# Nanobody variants against a DUF302 domain-containing protein from Thermoplasmatales

Target sequence: MYAYEKVVDSGADQLFSRIYKKLKDENWVVVSYVDISEMMKKQYNITMEPYYIMDVCYPPAARELLDDNYDIGAFIPCKVILAQRDKKTKVIIPRPSVLSREFLNSSGKIAEKYEDIIINLVDAEIK

Starting nanobody, the first reference: QVQLQESGGGLVQAGGSLRLSCAASGSTYSINEMGWYRQAPGKEREFVAGILGPGVTDYADSVKGRFTISRDNDTVYLQMNSLKPEDTAVYYCAAALGVVGRNVGGMDYWGQGTQVTVSS

Folding the sequences together gives this model.
Amino acid sequence: MYAYEKVVDSGADQLFSRIYKKLKDENWVVVSYVDISEMMKKQYNITMEPYYIMDVCYPPAARELLDDNYDIGAFIPCKVILAQRDKKTKVIIPRPSVLSREFLNSSGKIAEKYEDIIINLVDAEIK
Amino acid sequence: QVQLQESGGGLVQAGGSLRLSCAASGSTYSINEMGWYRQAPGKEREFVAGILGPGVTDYADSVKGRFTISRDNDTVYLQMNSLKPEDTAVYYCAAALGVVGRNVGGMDYWGQGTQVTVSS
């Protein structure tokens, strides 16, 4: 599977807040996020349910990952996607380890170490 | 081109309240973070409170419990209760397209500031 995926009965705004606080407490950085629904409303006057794409980084890991495979920037920073539909939210975390093995001829071992940490943090928070 | 316009500053007695507001205009992009900073005479500008679009908030320890930040789209508010003379400063609205936390240097846009003066 290319990603961790889980559907929960919480709204994306609430999940964003819980996940953000957990990541911050564990010294992970949310560098930015894309608010798809706000962008669609502002630019096209289209209303949709909340859809967030969080860019998440552990800065010490970035140097290690780039030293291992300089093309890894195609798949990092890690993303946490919160896609709300019909009062449920799908949480998606693409796995750079899988993607780099498939497309970059990499072992993916360093990426797997860091993605497993963020996946476990997020999975424990949304239970 | 994002422009920030603050309002709501003024003179108030210690223990009193003020409500600051700041509207951002001209952004075609989502503004990830909005916040309030303040600068007293002779001091460096310091973080007061920040808020993300989904509603996540953060507060400086010196104002926690007394100040409340809130956000409605691209308008940010600061409710300031139980004001103290040490809260006297110019208060600046700030906005970033990314997430910067308490880093003054990471904010992309700044308002011109509004004076808050708390008399004893």

Residues are numbered sequentially along each chain. All the structures and outcomes described here were computed by a model; none was measured at the bench.

## 1. N32Q

The first variant carried a single mutation in CDR1 of the binder, N32Q. In the reference, N32 packed against target Y33 and hydrogen-bonded to it twice, once through its own backbone and once from its side chain to the backbone of Y33.

With N32Q applied, binding to the target was predicted to be greatly reduced, and the reference stayed as it was. The model found no dependable placement for the variant, so no contacts could be read for Q32. Glutamine keeps the amide but is longer, and that extra length may have suited the site poorly.

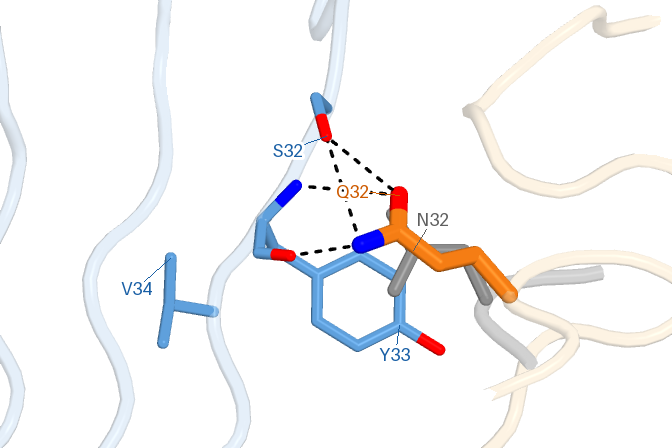
Close-up of N32Q near target residues S32, Y33 and V34, with the old side chain in gray, the new one in orange and the target's residues in blue. The close-ups each come from a single predicted structure, whose polar contacts are dashed; the text follows the consensus of the predictions, so the two can differ.

## 2. Y29W

This mutation was also in CDR1. Y29 of the binder made a backbone hydrogen bond to target K42, on a helix, and its ring had no firm packing of its own.

Per the model, binding after Y29W moved upward relative to the reference, and Y29W was carried forward. W29 packed against target E38, M39, K42 and Q43. Binder N73 gained a hydrogen bond to K42, while T28 lost its backbone hydrogen bond to Q43. The likely reason is the larger aromatic surface of tryptophan, which covered more of the helix.

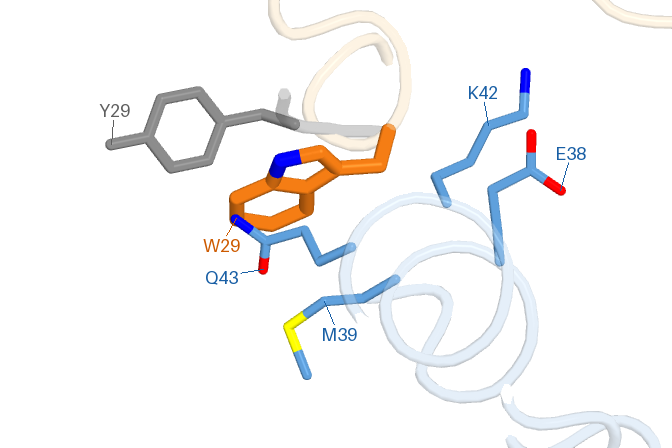
Close-up of Y29W with target residues E38, M39, K42 and Q43.

## 3. W29Y/G53A

Here W29Y, which restored the original tyrosine, was examined together with G53A in CDR2. W29 packed against E38, M39, K42 and Q43 of the target, and binder G53 made a backbone hydrogen bond to Y33.

Binding was predicted to be strongly diminished by the pair, so the reference kept W29 and G53. Y29 made only slight contact with K42 and Q43, and A53 lost the hydrogen bond to Y33. L52 no longer packed against F16, and N73 lost K42, although T28 regained its backbone hydrogen bond to Q43. The smaller ring at 29 probably contributed, but the two effects were not separated.

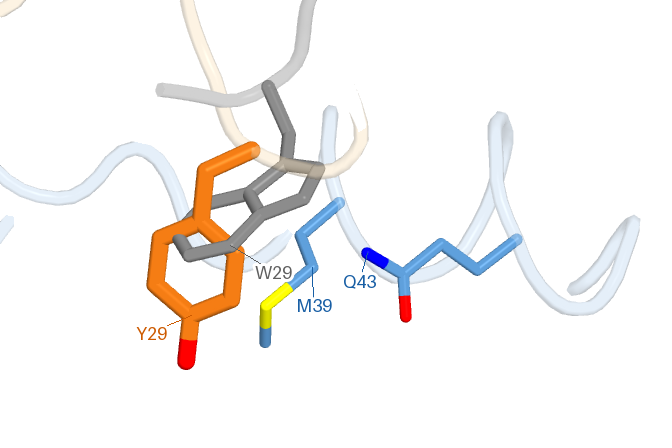
Close-up of W29Y, with the old binder laid onto the new pose, showing target residues M39 and Q43.

## 4. T28Y/G98N

T28Y sat in CDR1 beside W29, and G98N in CDR3. In the reference, T28 lightly touched target K42, and G98 was only marginally in contact with V31 and S32.

For the binder in complex with the target, T28Y/G98N was predicted to be an affinity-reducing change, and it was not kept. Y28 packed against Q43 and made a backbone hydrogen bond to it, and S27 and S30 gained hydrogen bonds to K42 and E38. However, W29 lost its packing on E38, M39 and K42. The bulky Y28 may have displaced its neighbor; N98 touched the target no more than G98 had.

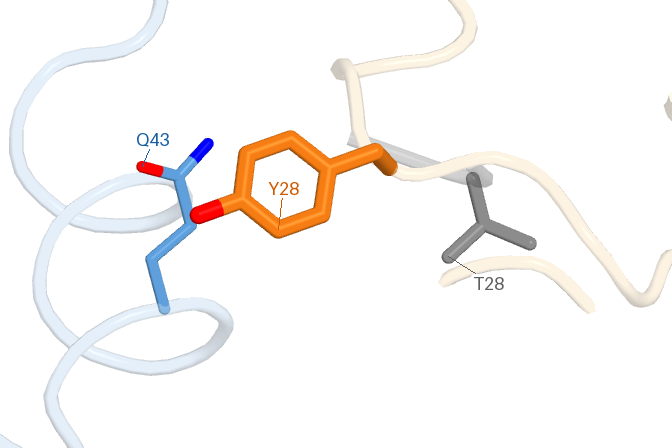
Close-up of T28Y, with the old binder laid onto the new pose, showing target residue Q43.

## 5. V56S

V56, in CDR2 of the binder, packed against target F16, S17 and Y20 on a helix. The mutation replaced it with a small polar residue.

For the V56S variant, the interface with the target was predicted to bind worse, and V56 was retained. S56 hydrogen-bonded to S17 and still packed against Y20, but contact with F16 was lost. The new hydrogen bond apparently did not make up for the lost nonpolar surface.

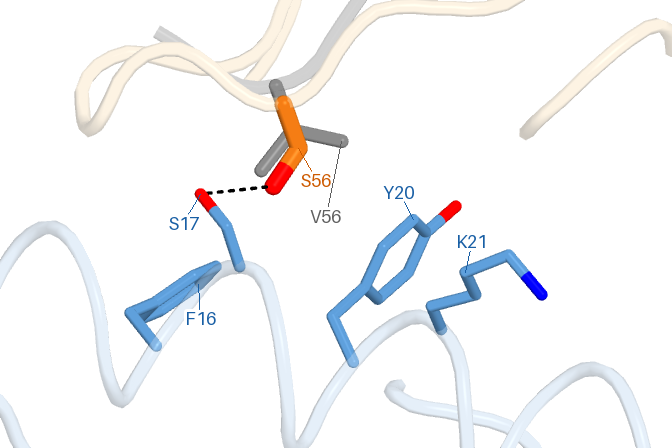
Close-up of V56S with target residues F16, S17, Y20 and K21.

## 6. D58L

D58, at the far end of CDR2, formed a salt bridge with target K24. The mutation put a nonpolar leucine in its place.

With D58L applied, binding to the target was presumably reduced, and D58 stayed in the reference. L58 only grazed K24. Elsewhere, W29 gained a hydrogen bond to Q43 and P54 reached D13, but P54 lost Y33, N73 lost K42 and V99 lost Y20. An uncharged side chain cannot pair with a lysine, which is the likeliest reason for the drop.

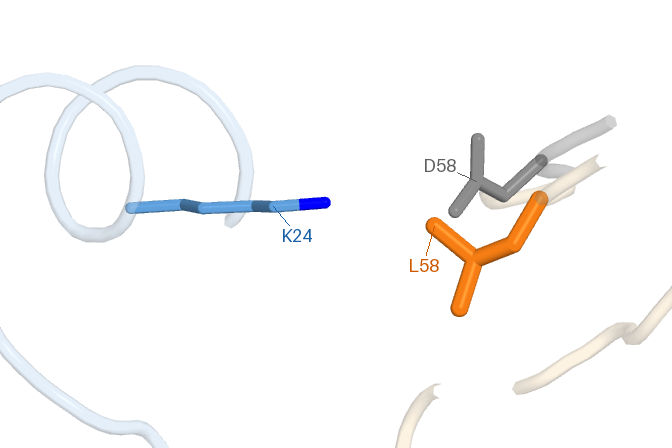
Close-up of D58L with target residue K24.

## 7. G53S/V56Y

Both mutations were in CDR2. G53 made a backbone hydrogen bond to target Y33, and V56 packed against F16, S17 and Y20.

Per the model, binding after G53S/V56Y moved upward relative to the reference, and both mutations were carried forward alongside W29. S53 kept the backbone hydrogen bond, packed against Y33 and added side-chain hydrogen bonds to Y33 and D35. Y56 packed against S17 and Y20 but not F16. P54 gained D13, while W29 lost E38 and N73 lost K42. The added polar contacts at 53 may have helped, though the pair was not tested apart.

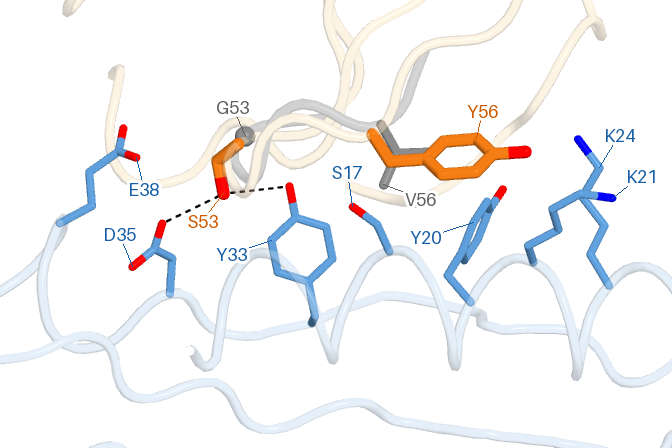
Close-up of V56Y and G53S with target residues S17, Y20, K21, K24, Y33, D35 and E38.

## 8. T28D/W29Q/N32W

Here three CDR1 mutations were examined together. In the reference, T28 hydrogen-bonded to target K42, W29 packed against M39, K42 and Q43, and N32 packed against S32 and Y33 while keeping both of its hydrogen bonds to Y33.

Binding was predicted to be strongly diminished by the combination, and none of it was kept. The model could not place this variant reliably, so there were no new contacts to interpret. Losing the aromatic ring at 29 and putting a much bulkier residue at 32 are both plausible causes.

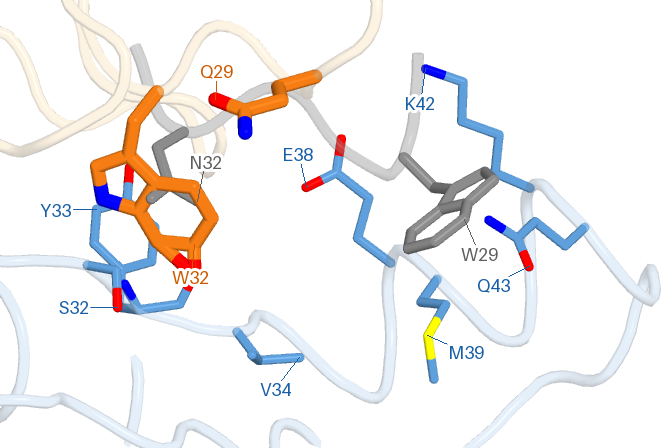
Close-up of N32W and W29Q with target residues S32, Y33, V34, E38, M39, K42 and Q43.

## 9. W29R/L52V/S53G

This variant replaced W29, which packed against M39, K42 and Q43 of the target; L52, which packed against Y20; and S53, which packed against Y33 and hydrogen-bonded to Y33 and D35.

For the binder in complex with the target, W29R/L52V/S53G was predicted to be an affinity-reducing change, and the reference was unchanged. R29 made only faint contact with K42 and Q43. V52 packed against F16 and Y20, G53 kept just the backbone hydrogen bond to Y33, and P54 lost its packing on Y33. Arginine's positive charge beside K42 may have been unfavorable, but the three effects cannot be divided.

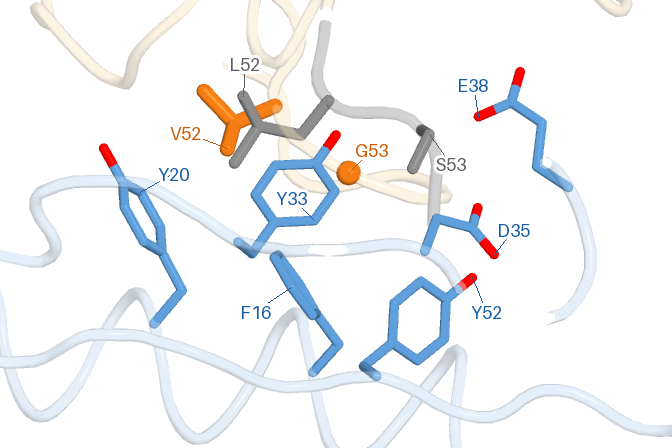
Close-up of S53G and L52V with target residues F16, Y20, Y33, D35, E38 and Y52.

## 10. N32Q

N32Q was examined again, now with W29, S53 and Y56 in the binder. N32 still packed against target S32 and Y33 and held both hydrogen bonds to Y33.

For this variant, the interface with the target was predicted to bind much worse, and N32 was retained. This time the model did place the binder, and Q32 reproduced every contact of N32; the only listed loss was P54's packing on D13. The contacts therefore do not explain the size of the drop. A poorer fit of the longer side chain remains possible.

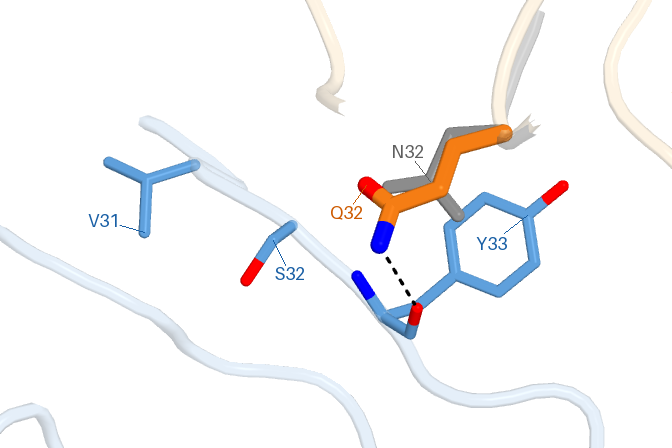
Close-up of N32Q with target residues V31, S32 and Y33.

## 11. T28V/S53R/Y56F

T28 hydrogen-bonded to target K42, S53 packed against Y33 and hydrogen-bonded to Y33 and D35, and Y56 packed against S17 and Y20. All three were replaced at once.

With T28V/S53R/Y56F applied, binding to the target was presumably much reduced, and the mutations were dropped. No trustworthy pose emerged, so the contacts cannot show which mutation mattered. The long, charged R53 in place of a small serine is one candidate.

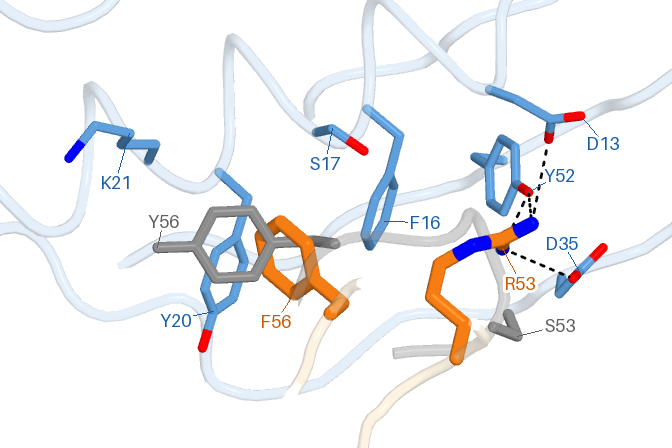
Close-up of S53R and Y56F with target residues D13, F16, S17, Y20, K21, D35 and Y52.

## 12. P54M

P54, in CDR2, packed against target D13, F16, Y33 and Y52. The mutation exchanged it for a longer, flexible side chain.

Per the model, binding after P54M moved downward relative to the reference, and P54 was kept. M54 still packed against F16, Y33 and Y52 and gained a backbone hydrogen bond to Y33, but lost D13. Its neighbor S53 lost its packing on Y33 and its hydrogen bond to D35. Without the rigid proline, the loop may have held S53 less well.

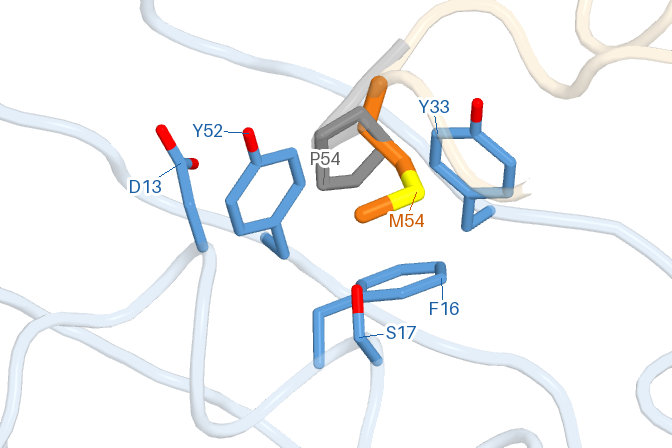
Close-up of P54M with target residues D13, F16, S17, Y33 and Y52.

## 13. P54A

The same proline was then shortened to alanine, starting from the same contacts with D13, F16, Y33 and Y52 of the target.

Here too, binding to the target was predicted to be diminished, and P54 stayed. A54 behaved much like M54: it kept F16, Y33 and Y52, gained the backbone hydrogen bond to Y33 and lost D13, while S53 again lost its packing on Y33 and its hydrogen bond to D35. Binder D74 also moved away from the like-charged E38. Since a smaller and a larger side chain gave the same pattern, proline's rigidity seems a likelier factor than size.

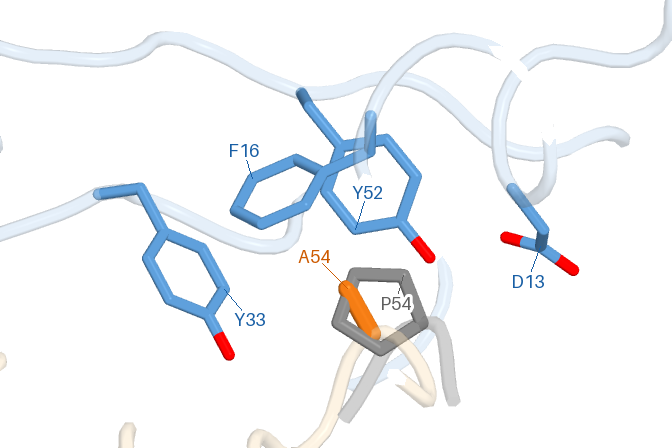
Close-up of P54A with target residues D13, F16, Y33 and Y52.

## 14. Y56H

Y56 packed against target S17 and Y20. Histidine kept a ring at this position, but a smaller and more polar one.

For the binder in complex with the target, Y56H was predicted to be a strongly affinity-reducing change, and Y56 was retained. H56 still packed against Y20 but lost S17. The reduced aromatic surface probably contributed, although one lost contact is a thin explanation for so large a drop.

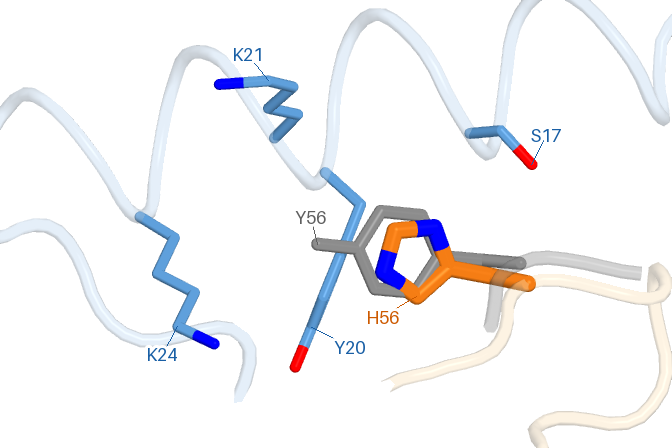
Close-up of Y56H with target residues S17, Y20, K21 and K24.

## 15. S30R/M34V/G105D

This variant changed S30 and M34 in CDR1 and G105 in CDR3. None of the three had a steady contact with the target.

For the S30R/M34V/G105D variant, the interface with the target was predicted to bind better, and all three mutations were carried forward. R30, V34 and D105 made no steady target contact either. Elsewhere, W29 regained its packing on E38 and N73 its hydrogen bond to K42, while T28 lost its hydrogen bond to K42. The contacts do not show how the mutations produced this, or which of them mattered.

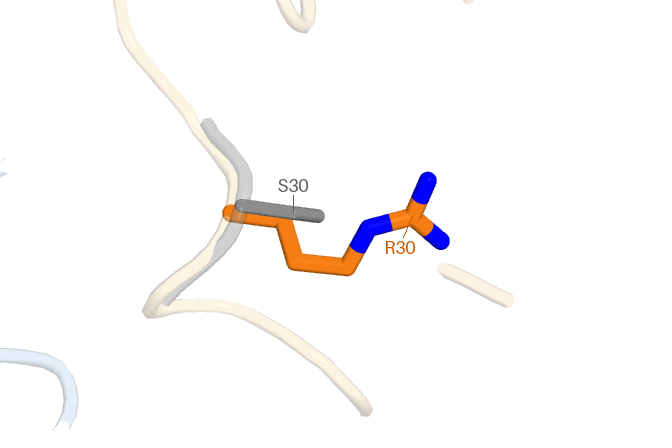
Close-up of S30R, with no target residue close enough to be drawn.

## 16. N32Y/G55Y

N32 packed against target Y33 and kept both hydrogen bonds to it, while G55, in CDR2, made only marginal contact with S17. Both became tyrosine.

With N32Y/G55Y applied, binding to the target was presumably much reduced, and the reference was unchanged. The model gave no pose worth interpreting. Two large side chains in place of small ones may have been too bulky here, but the mutations were not separated.

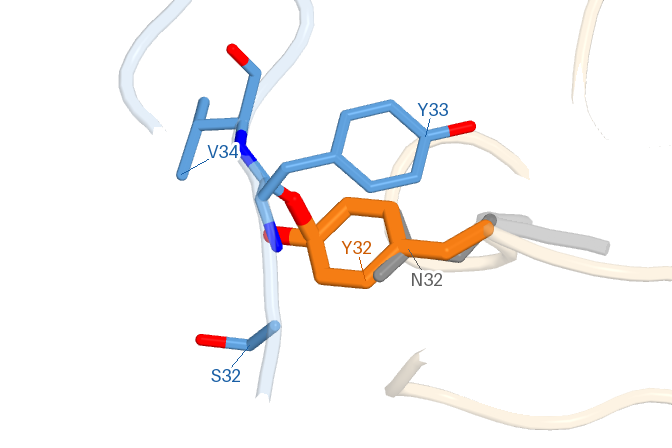
Close-up of N32Y with target residues S32, Y33 and V34.

## 17. I31V/L52Y/S53H

I31 lightly touched target Y33, L52 packed against Y20, and S53 packed against Y33 with hydrogen bonds to Y33 and D35.

Per the model, binding after I31V/L52Y/S53H moved sharply downward relative to the reference, and none of the mutations was kept. Again the predicted placement was too uncertain to yield contacts. Bulkier rings at 52 and 53 may have fitted poorly, whereas I31V was a modest change in size.

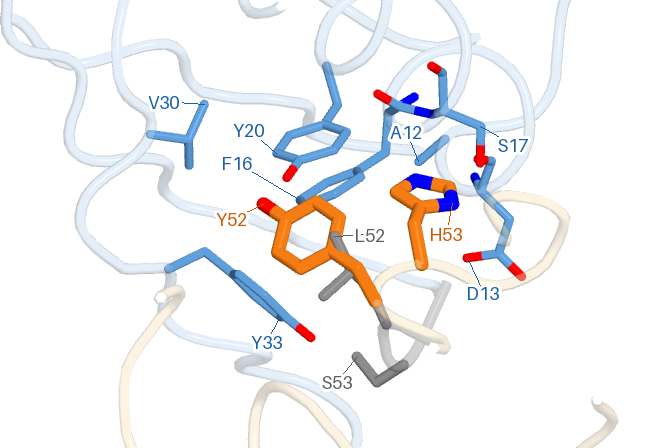
Close-up of S53H and L52Y, with the variant laid onto the earlier design's pose, showing target residues A12, D13, F16, S17, Y20, V30 and Y33.

## 18. S53Y/P54K/Y56H

Three CDR2 positions changed together: S53, bonded to target Y33 and D35; P54, packed against D13, F16, Y33 and Y52; and Y56, packed against S17 and Y20.

Here binding to the target was predicted to be strongly diminished, and the reference stood. No reliable pose was obtained. Y56H had already been costly alone, so it may account for part of the drop; the shares of S53Y and P54K remain unknown.

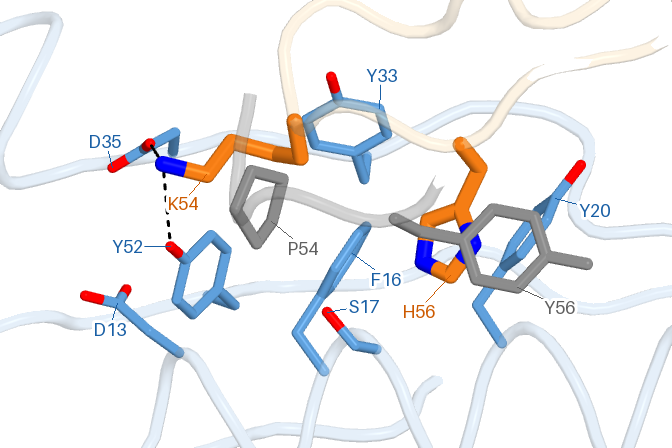
Close-up of P54K and Y56H with target residues D13, F16, S17, Y20, Y33, D35 and Y52.

## Final design

The best design overall was the variant from section 15, which carried Y29W/S30R/M34V/G53S/V56Y/G105D relative to the start. It was predicted to bind far better than the starting nanobody, with a confidently modelled interface.

Final sequence: QVQLQESGGGLVQAGGSLRLSCAASGSTWRINEVGWYRQAPGKEREFVAGILSPGYTDYADSVKGRFTISRDNDTVYLQMNSLKPEDTAVYYCAAALGVVGRNVDGMDYWGQGTQVTVSS

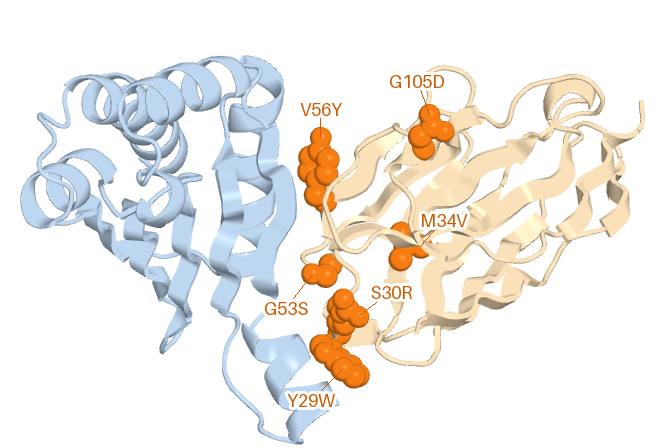
The whole final complex, with the target in pale blue, the binder in pale orange and the side chains that differ from the start as orange spheres.

## What this target wants from a binder

The predictions favored a large aromatic residue at binder position 29, where W29 lay over E38, M39, K42 and Q43 of the target. Tyrosine was weaker there, and variants with glutamine or arginine also lost ground, though alongside other mutations. At position 32 they favored asparagine: glutamine failed twice on its own, and tryptophan and tyrosine failed in combinations.

In CDR2, a small polar serine at 53 suited Y33 and D35. Variants with alanine, glycine, arginine, histidine or tyrosine there all did worse, but never as single mutations. Proline was preferred at 54 over methionine and alanine. Position 56 favored tyrosine, adopted together with S53, while serine was worse than the original valine and histidine much worse than tyrosine. An acidic residue at 58 was favored opposite K24.

L52, V99 and D74 also contributed to the modelled interface, packing against Y20, lining the V30 to Y33 strand and forming a salt bridge with K42, respectively. L52 was changed only in combinations, and V99 and D74 never, so their importance is less certain. The gain from R30, V34 and D105 shows that positions without steady target contact can still matter to the prediction, for reasons the contacts leave open.

On balance, the predictions advise against removing the aromatic surface at 29 or 56, giving up the negative charge at 58, replacing P54, or lengthening N32. They also give reason for caution about bulky side chains at 53.